# Mutating a helical minibinder against ribosomal protein L22

The target was ribosomal protein L22 from the fungal suborder Marasmiineae, possibly just one domain of the full protein. Its binding site centred on a helix rich in lysine, arginine and tyrosine, bordered by loops and further basic residues.

Target sequence: MVRYATRISKTITKSTPAPGKQSHSKPLHKFIIDYSIPLAYKVFDADLYEKFLHDYIKVDEKPGQLGDSVKIVRDAKSDKITIATTIHFSKRYLKYLTKKFLKKQGTRGGVRVISIAKDTYQLRFRKGMMDDDEQEEEDD

Starting binder, 80 residues: QEEYSEEELEEIYEDAEDVVDIMYDFYEIYGSPKTALDIFEEMKKDLYDFLDIDEDEEAFKEAEEYLDENLEEFLEIINQ

This is the structural model for those sequences.
């Protein structure tokens, strides 16, 4: 019925040079996860999330060994966590890890990870899980 | 008995796409086929745990086919 599966073959079809030993100055990357919404409803544990990211992020194929490559900084005043890296890092990988955390906490079915900016994700409730007031459905 | 919401279907396909995309991201970042394949297998296993639907559902089968096809394509690319 729905065919969402055809995109990937286009991104790799050209002959790509083998990855070299390109040792350039690595740019600093910064990614932000805003967990304020589920935290306000007390369905998010920021301490546990911070520990989860520390334990599960892989650097050089090894989880939990962040060293100087990845720093995790939590701002409890703004309810955001920042992942600052001195290495290349995939934003999609951060989304995946966040979904994995939500699943382990039993909240994945109610909380979504939404990209709201180039470097930022925000956790939001699914439509049917909020204190919605509008589309209750009645129009069916 | 299969009332799949459009949102649930899109989420299944999005998750499968992310598994493949992250595999390619890891390959580009680390330059290692092994690293890319390792994360692919880990995420594929997690994807099955994420999906709380019957394995007989068509969307689950489509996602599985998508993962298998893209893995085969990746393997052909790295065996050049």
């Amino acid at each position: 019925m729905v065919r969402y599966a055809t995109r990937i073959s286009k991104t790799i079809t050209k002959s790509t040079p083998a990855p070299g030993k390109q040792s350039h100055s690595k740019p600093l990357h910064k990614f932000i996860i805003d967990y304020s919404i589920p935290l306000a409803y007390k369905v998010f544990d920021a301490d546990l999330y911070e520990k989860f990211l520390h334990d599960y992020i892989k650097v050089d194929e090894k989880p939990g060994q962040l060293g100087d490559s990845v720093k995790i900084v939590r701002d409890a005043k703004s309810d955001k966590i920042t992942i600052a890296t001195t290495i290349h890092f995939s934003k999609r990988y951060l989304k995946y890890l966040t979904k994995k955390f939500l699943k382990k906490q039993g909240t994945r079915g109610g909380v979504r990870v939404i990209s709201i900016a180039k470097d930022t994700y925000q956790l939001r409730f699914r439509k049917g899980m909020m204190d919605d007031d509008e589309q209750e459905e009645e129009d069916d | 008995q299969e009332e799949y919401s459009e949102e649930e279907l899109e989420e299944i396909y999005e998750d499968a796409e992310d598994v493949v995309d992250i595999m390619y991201d890891f390959y580009e970042i680390y330059g290692s086929p092994k690293t890319a394949l390792d994360i692919f297998e880990e995420m594929k296993k997690d994807l099955y745990d994420f999906l709380d639907i019957d394995e007989d559902e068509e969307a689950f089968k489509e996602a599985e086919e998508y993962l298998d096809e893209n893995l085969e394509e990746f393997l052909e690319i790295i065996n050049q």

Nothing was measured at the bench: every structure and every effect described here was a computational prediction.

In the starting model, binder helix 1 presented acidic side chains to target Lys95, Lys99, Arg108 and Arg126, and hydrophobic ones to target Tyr93. Helix 2 lay against target Tyr96, Lys100 and Lys103, while helix 3 touched the target's N-terminal stretch. Each candidate was made from and compared with the baseline, meaning the best design up to that point.

## Candidate 1: p.Ile22Val

The helix 1 mutation p.Ile22Val was predicted to strengthen binding. Valine rested against target Arg92 and Tyr93 just as isoleucine had, while binder Glu14 lost its salt bridge to target Lys95. Valine keeps the branched, hydrophobic shape with one carbon fewer and may have fitted more comfortably, although the contacts gave no clear explanation. This candidate became the baseline.

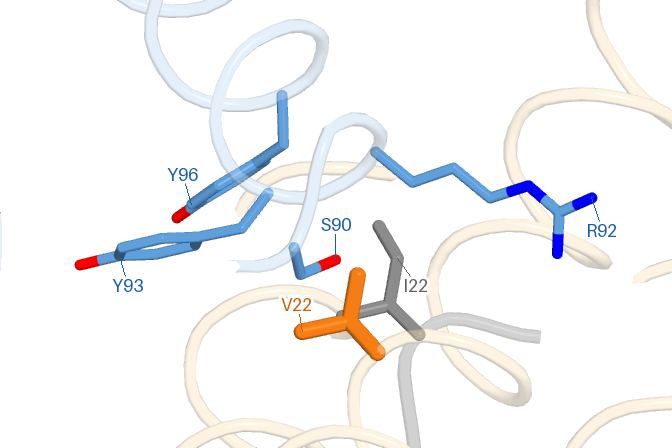
Binder p.Ile22Val beside target Ser90, Arg92, Tyr93 and Tyr96, with the old side chain in gray, the new one in orange and target residues in blue. Each close-up shows one of several predicted models, with close polar atoms joined by dashes; the description keeps to bonds found in a majority of the models.

## Candidate 2: p.Tyr13Asp/p.Glu17Asp/p.Tyr30Phe

With p.Tyr13Asp/p.Glu17Asp/p.Tyr30Phe, all in helix 1, predicted affinity was far lower. In the baseline, binder Tyr13 lay against target Tyr4 and made a backbone hydrogen bond to it, binder Glu17 paired with target Arg7, and binder Tyr30 hydrogen-bonded to the backbone of target Asp60.

The variant could not be placed reliably on the target. It had lost an aromatic ring at position 13, some reach at 17 and a hydroxyl at 30, any of which might have mattered. The baseline was kept.

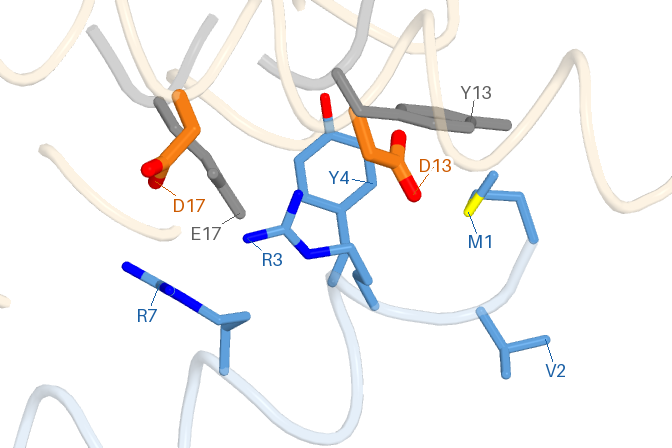
Binder p.Tyr13Asp/p.Glu17Asp laid onto the earlier design's pose, with target Met1, Val2, Arg3, Tyr4 and Arg7.

## Candidate 3: p.Asp21Glu

Lengthening a helix 1 acid with p.Asp21Glu left predicted affinity about the same. Binder Asp21 had both leaned on target Arg92 and formed a salt bridge with it. Glutamate touched target Arg92 and Ile12 without that bridge, and as the binder shifted, its Asp52 lost a salt bridge to target Lys103. The added packing may have offset the lost charge pairing. The mutation was not adopted at this step.

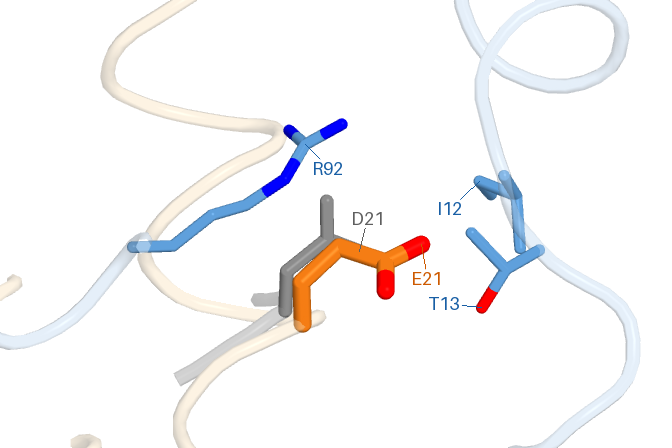
Binder p.Asp21Glu with target Ile12, Thr13 and Arg92.

## Candidate 4: p.Phe26Leu/p.Glu28Asp

The helix 1 variant p.Phe26Leu/p.Glu28Asp was expected to be a weaker binder. Binder Phe26 had sat against target Tyr93, whereas leucine found no lasting partner. Position 28 stayed peripheral, grazing target Ala18 and Lys21 before and Thr16 afterwards. The pose moved, and the bridge from binder Asp52 to target Lys103 broke.

Loss of aromatic packing seemed the likelier cause, though the mutations were not separated. Neither was carried forward.

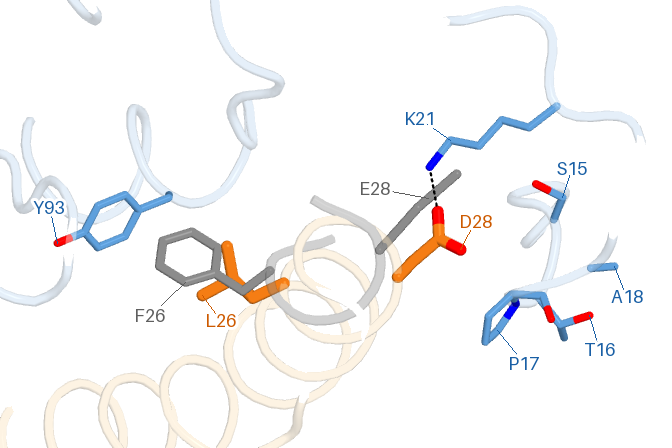
Binder p.Phe26Leu/p.Glu28Asp with target Tyr93 and N-terminal residues including Thr16, Ala18 and Lys21.

## Candidate 5: p.Asp21Glu/p.Ala63Ile

Predicted affinity was higher for p.Asp21Glu/p.Ala63Ile. Binder Glu21 kept the packing against target Arg92 but not the salt bridge. In helix 3, binder Ala63 had only brushed target Tyr4, and isoleucine made no persistent contact. The binder settled differently, bringing its Tyr24 onto target Ile8, its Tyr30 onto target Val59 and its Phe50 onto target Arg108, while its Asp52 lost the bridge to target Lys103.

Because p.Asp21Glu alone had been neutral, the gain appeared to need Ile63, by itself or together with Glu21. Any such effect was probably indirect, perhaps through the packing of the binder's own helices. Both mutations entered the baseline.

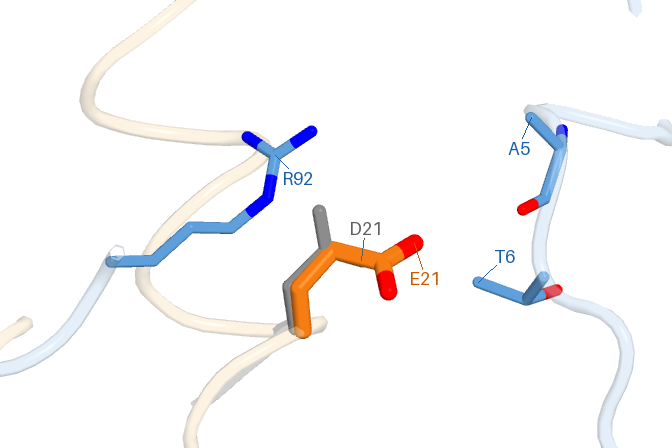
Binder p.Asp21Glu with target Ala5, Thr6 and Arg92, the old binder laid onto the new pose.

## Candidate 6: p.Phe26His/p.Lys44Arg

Together, p.Phe26His/p.Lys44Arg were predicted to weaken binding. Histidine still met target Tyr93, and position 44 in helix 2 had no stable target contact as either lysine or arginine. A change in pose pulled binder Tyr24 from target Ile8 and binder Tyr30 from target Val59, and broke the backbone hydrogen bond between binder Asp49 and target Lys103.

As with leucine earlier, the result suggested that position 26 favored a large, nonpolar ring, but an effect of Arg44 could not be excluded. The baseline stood.

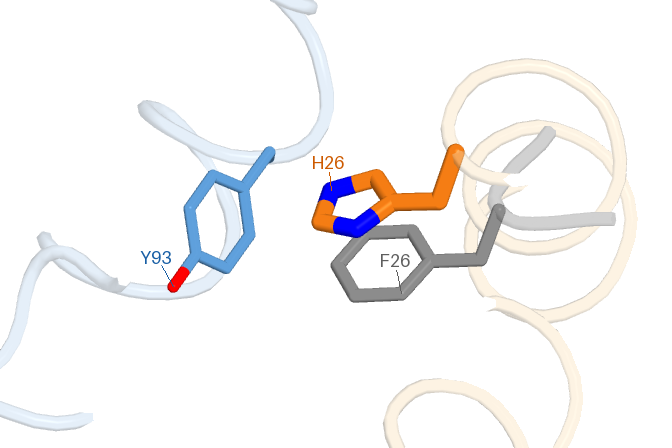
Binder p.Phe26His next to target Tyr93.

## Candidate 7: p.Met43Leu/p.Asp46Val/p.Glu73Tyr

The combination p.Met43Leu/p.Asp46Val/p.Glu73Tyr was expected to be a much weaker binder. In baseline helix 2, Met43 and Asp46 both pressed on target Tyr96, with Asp46 also hydrogen-bonding to it and forming a salt bridge with target Lys100. Binder Glu73, in helix 3, had scarcely reached target Ile8.

No dependable arrangement of the complex emerged for the variant. A valine side chain can supply neither a hydrogen bond nor a charge, which made it a plausible cause, though the other mutations may have contributed. All were discarded.

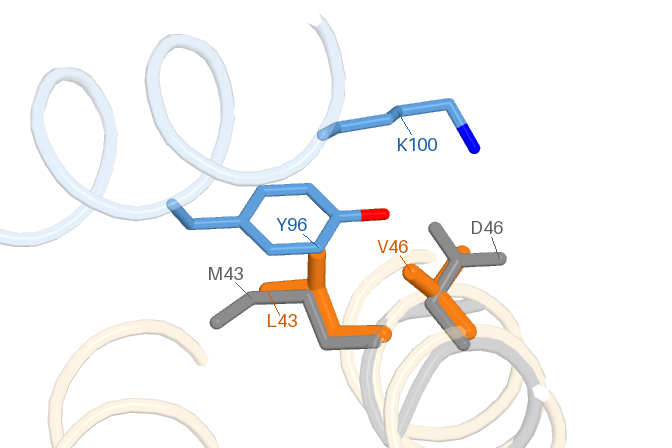
Binder p.Met43Leu/p.Asp46Val laid onto the earlier design's pose, with target Tyr96 and Lys100.

## Candidate 8: p.Glu11Leu/p.Lys34Met

Predicted affinity was lower after p.Glu11Leu/p.Lys34Met. Binder Glu11, early in helix 1, had formed salt bridges with target Lys99 and Arg126. Leucine instead lay against target Arg112, which lost its bridge to binder Glu7 as the pose changed. In helix 2, binder Lys34 had made only glancing contact with target Glu61, and methionine held none.

Placing an uncharged side chain among these basic residues probably cost more than its packing returned, although that mutation was not tested alone. The baseline was unchanged.

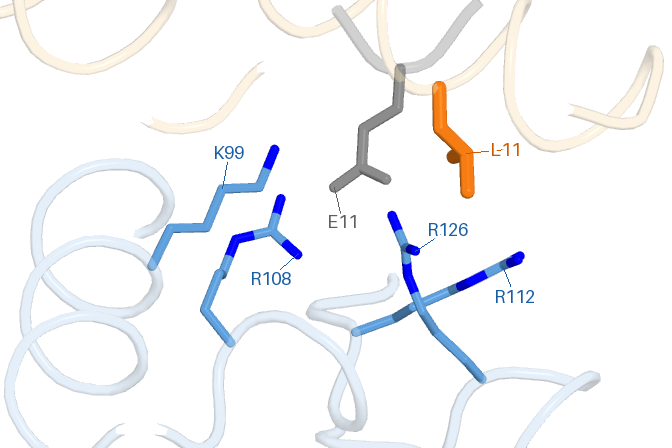
Binder p.Glu11Leu with target Lys99, Arg108, Arg112 and Arg126.

## Candidate 9: p.Asp25Leu/p.Asp46Gln

The pair p.Asp25Leu/p.Asp46Gln was predicted to weaken binding severely. Binder Asp25 in helix 1 had hydrogen-bonded to target Ser90, while binder Asp46 in helix 2 had engaged target Tyr96 and Lys100. The variant's position on the target was too uncertain to read new contacts. Leucine removed a hydrogen-bonding group and glutamine removed a charge, so polar attachments on both helices may have failed together. Neither mutation was retained.

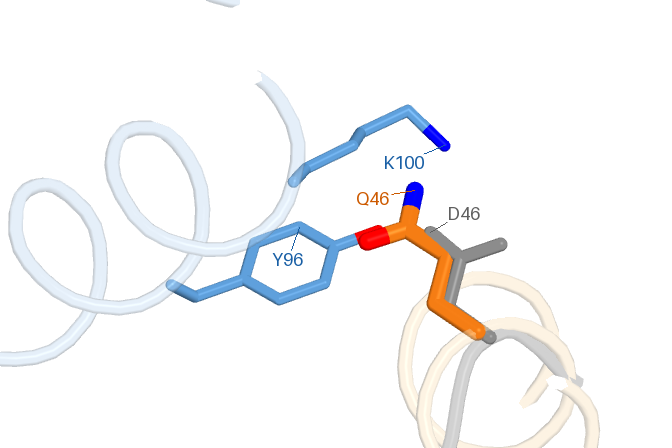
Binder p.Asp46Gln laid onto the earlier design's pose, with target Tyr96 and Lys100.

## Candidate 10: p.Glu3Tyr/p.Glu14Asp/p.Asp25Asn

The variant p.Glu3Tyr/p.Glu14Asp/p.Asp25Asn was expected to be a stronger binder. Position 3, in the binder's N-terminal loop, had no consistent target contact before or after. In helix 1, Glu14 had lacked a regular partner, but the shorter Asp14 formed salt bridges with target Arg92 and Lys95. Where binder Asp25 had bonded to target Ser90, Asn25 hydrogen-bonded to the backbone of target His88 and Ser90 and nestled against Phe89 and Ser90. An amide can donate as well as accept hydrogen bonds, which may suit this loop's backbone.

In the adjusted pose, binder Asp15 packed against target Lys99, binder Glu17 paired with target Arg92, and binder Glu21 hydrogen-bonded to target Ser90. Meanwhile binder Ile39 left target Tyr93, and binder Ile77 left target Ile8 and Ile12. No single mutation could be credited, and all three joined the baseline.

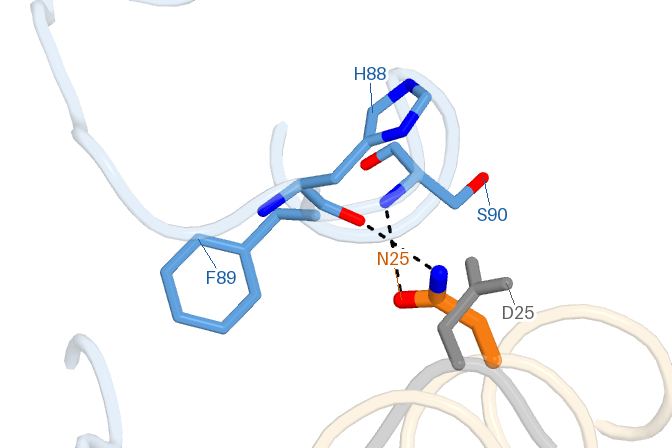
Binder p.Asp25Asn with target His88, Phe89 and Ser90.

## Candidate 11: p.Asp46Gln

On its own, p.Asp46Gln gave a far lower predicted affinity. Binder Asp46 had still been packing against and hydrogen-bonding to target Tyr96 while pairing with target Lys100. With glutamine, no trustworthy pose was found.

This isolated position 46 as sensitive enough to have plausibly contributed to candidates 7 and 9. Since polar glutamine did not substitute, the site seemed to need aspartate's charge, its short reach, or both. Asp46 stayed.

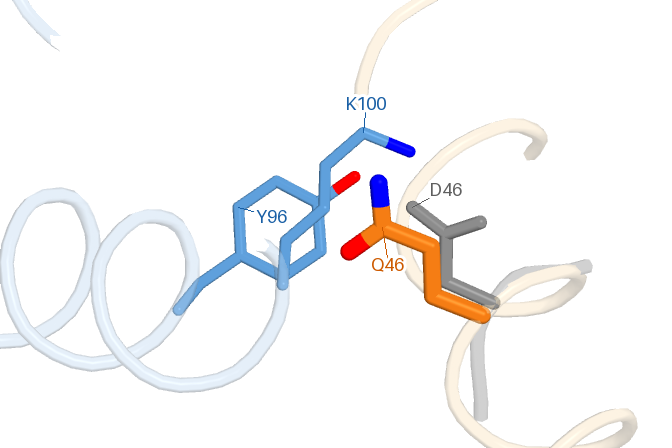
Target Tyr96 and Lys100 with binder p.Asp46Gln, the variant overlaid on the earlier design's pose.

## Candidate 12: p.Asn70Gln

The helix 3 mutation p.Asn70Gln made essentially no difference to predicted binding. Neither amide maintained contact with the target, so the extra methylene presumably had little to disturb or improve. The baseline kept Asn70.

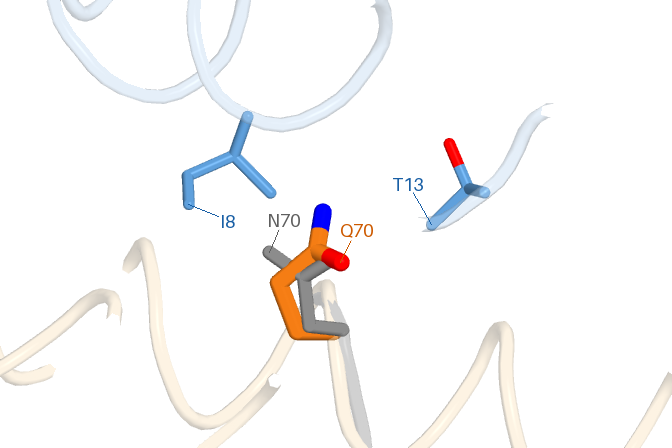
Binder p.Asn70Gln with target Ile8 and Thr13, the old binder laid onto the new pose.

## Candidate 13: p.Tyr30Pro

Near the end of helix 1, p.Tyr30Pro was predicted to weaken binding greatly. Binder Tyr30 had rested on target Asp60 and hydrogen-bonded to the backbone of target Lys58 and Asp60, whereas proline merely skimmed Asp60. The binder shifted, and its Asn25 gained contacts with target His88 and Ser90. However, binder Asp15 lost its packing on target Lys99, Glu17 its bridge to target Arg92, and Glu21 its hydrogen bond to target Ser90.

Proline lacks tyrosine's reach and hydroxyl and can also distort a helix. A role for the hydroxyl would fit candidate 2 as well, where phenylalanine was among the changes. Tyr30 was retained.

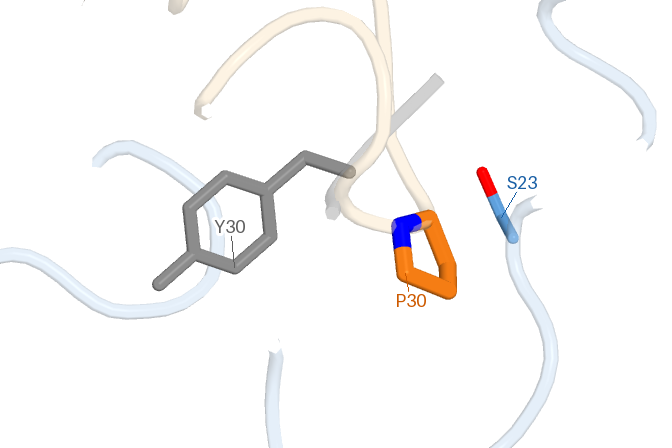
Binder p.Tyr30Pro with target Ser23, the old binder laid onto the new pose.

## Candidate 14: p.Asp14Glu

Predicted affinity held roughly level with the helix 1 reversion p.Asp14Glu. Binder Asp14's salt bridges to target Arg92 and Lys95 gave way to a faint contact with Lys95. As the pose moved, binder Asp15 stopped packing on target Lys99 and binder Glu17 lost its bridge to target Arg92.

These contacts apparently added little, perhaps because binder Asp18 also served target Arg92 and Lys95. That made Asn25 a likelier source of the gain in candidate 10, though it was never separated from Tyr3. The baseline kept Asp14.

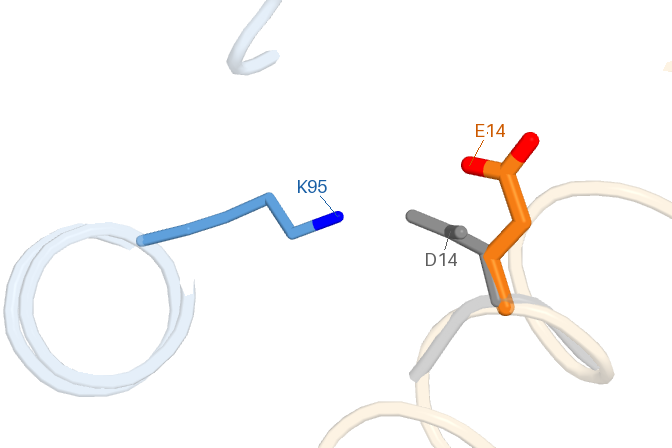
Binder p.Asp14Glu with target Lys95, the old binder laid onto the new pose.

## Candidate 15: p.Asp15Tyr

A much weaker binder was expected from p.Asp15Tyr in helix 1. Binder Asp15 had formed salt bridges with target Lys99 and Arg108, while tyrosine offered only packing against target Tyr96 and Lys99. In the altered pose, binder Tyr24 reached target Ile12, but binder Glu21 lost its hydrogen bond to target Ser90. Binder Asn25 also lost its bond to the target His88 backbone and its packing on Phe89.

The bulky, neutral ring probably both removed useful charge pairing and displaced the helix from the target loop. It was not carried forward.

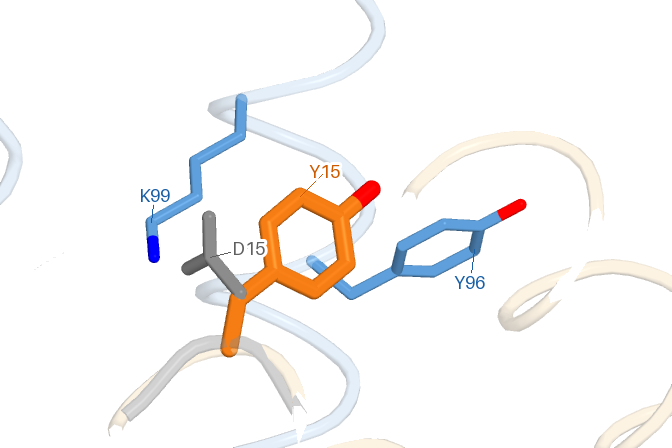
Binder p.Asp15Tyr with target Tyr96 and Lys99, the old binder laid onto the new pose.

## Candidate 16: p.Asp18Trp/p.Phe50Trp

For p.Asp18Trp/p.Phe50Trp, predicted affinity was much lower. In helix 1, binder Asp18's salt bridges to target Arg92 and Lys95 were replaced by tryptophan packing against target Arg92, Tyr93 and Tyr96. In helix 2, binder Phe50 had touched target Arg108, whereas Trp50 spread across target Tyr96, Lys99, Lys100 and Lys103.

The binder moved, pairing its Glu8 with target Arg112 and Arg126 but breaking the bridges from its Glu11 to target Arg126 and its Asp15 to target Arg108. Broader packing seemingly failed to compensate for disrupted charge pairing, though neither tryptophan was tested alone. Both were rejected.

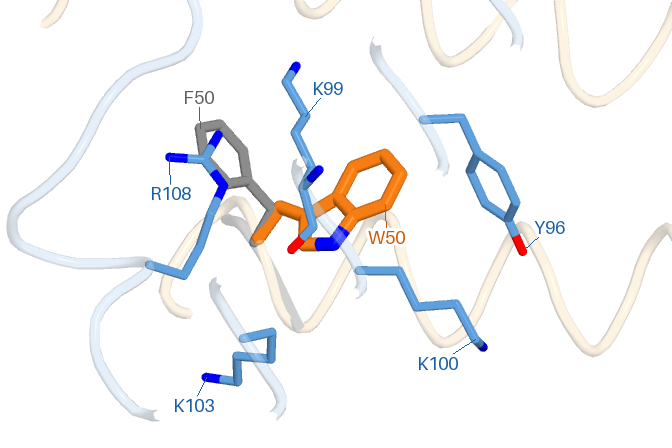
Binder p.Phe50Trp with target Tyr96, Lys99, Lys100, Lys103 and Arg108, the old binder laid onto the new pose.

## The final design

Candidate 10 was the best overall, with far higher predicted affinity than the start and a confidently modelled interface. It carried p.Glu3Tyr/p.Glu14Asp/p.Asp21Glu/p.Ile22Val/p.Asp25Asn/p.Ala63Ile.

Final binder sequence: QEYYSEEELEEIYDDAEDVVEVMYNFYEIYGSPKTALDIFEEMKKDLYDFLDIDEDEEAFKEIEEYLDENLEEFLEIINQ

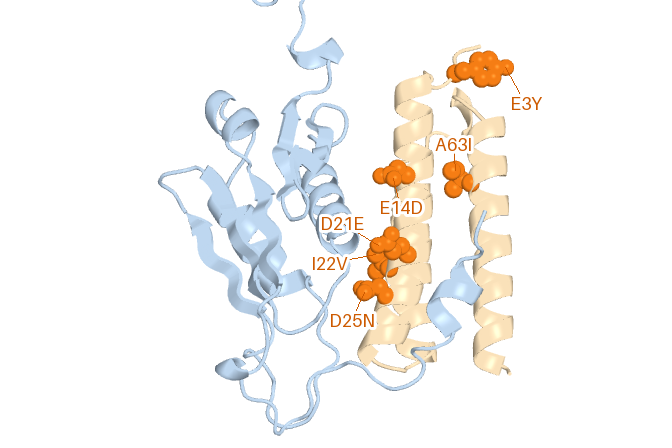
The whole final complex, with the target in pale blue, the binder in pale orange and side chains that differ from the start as orange spheres.

## What this target wanted from a binder

The predictions favored acidic side chains facing the target's basic surface. The clearest cases were binder Asp46, at target Tyr96 and Lys100, and binder Asp15, at target Lys99 and Arg108. Acids at binder positions 11 and 18 also seemed preferred, although that evidence came from combined mutations. Position 14 accepted either aspartate or glutamate.

Further along helix 1, the predictions favored valine over isoleucine at 22 and, less certainly, phenylalanine at 26, both against target Tyr93. They also favored side chains that hydrogen-bonded to the backbone of target loops: tyrosine at 30 for target Lys58 and Asp60, and probably asparagine at 25 for target His88 and Ser90. Isoleucine at binder position 63 appeared to help indirectly.

The predictions argued against neutralizing the central acids, even with a similar amide, against trading them for bulky hydrophobic or aromatic residues, and against proline at position 30. Extra packing did not raise modelled affinity when it came at the expense of those acids.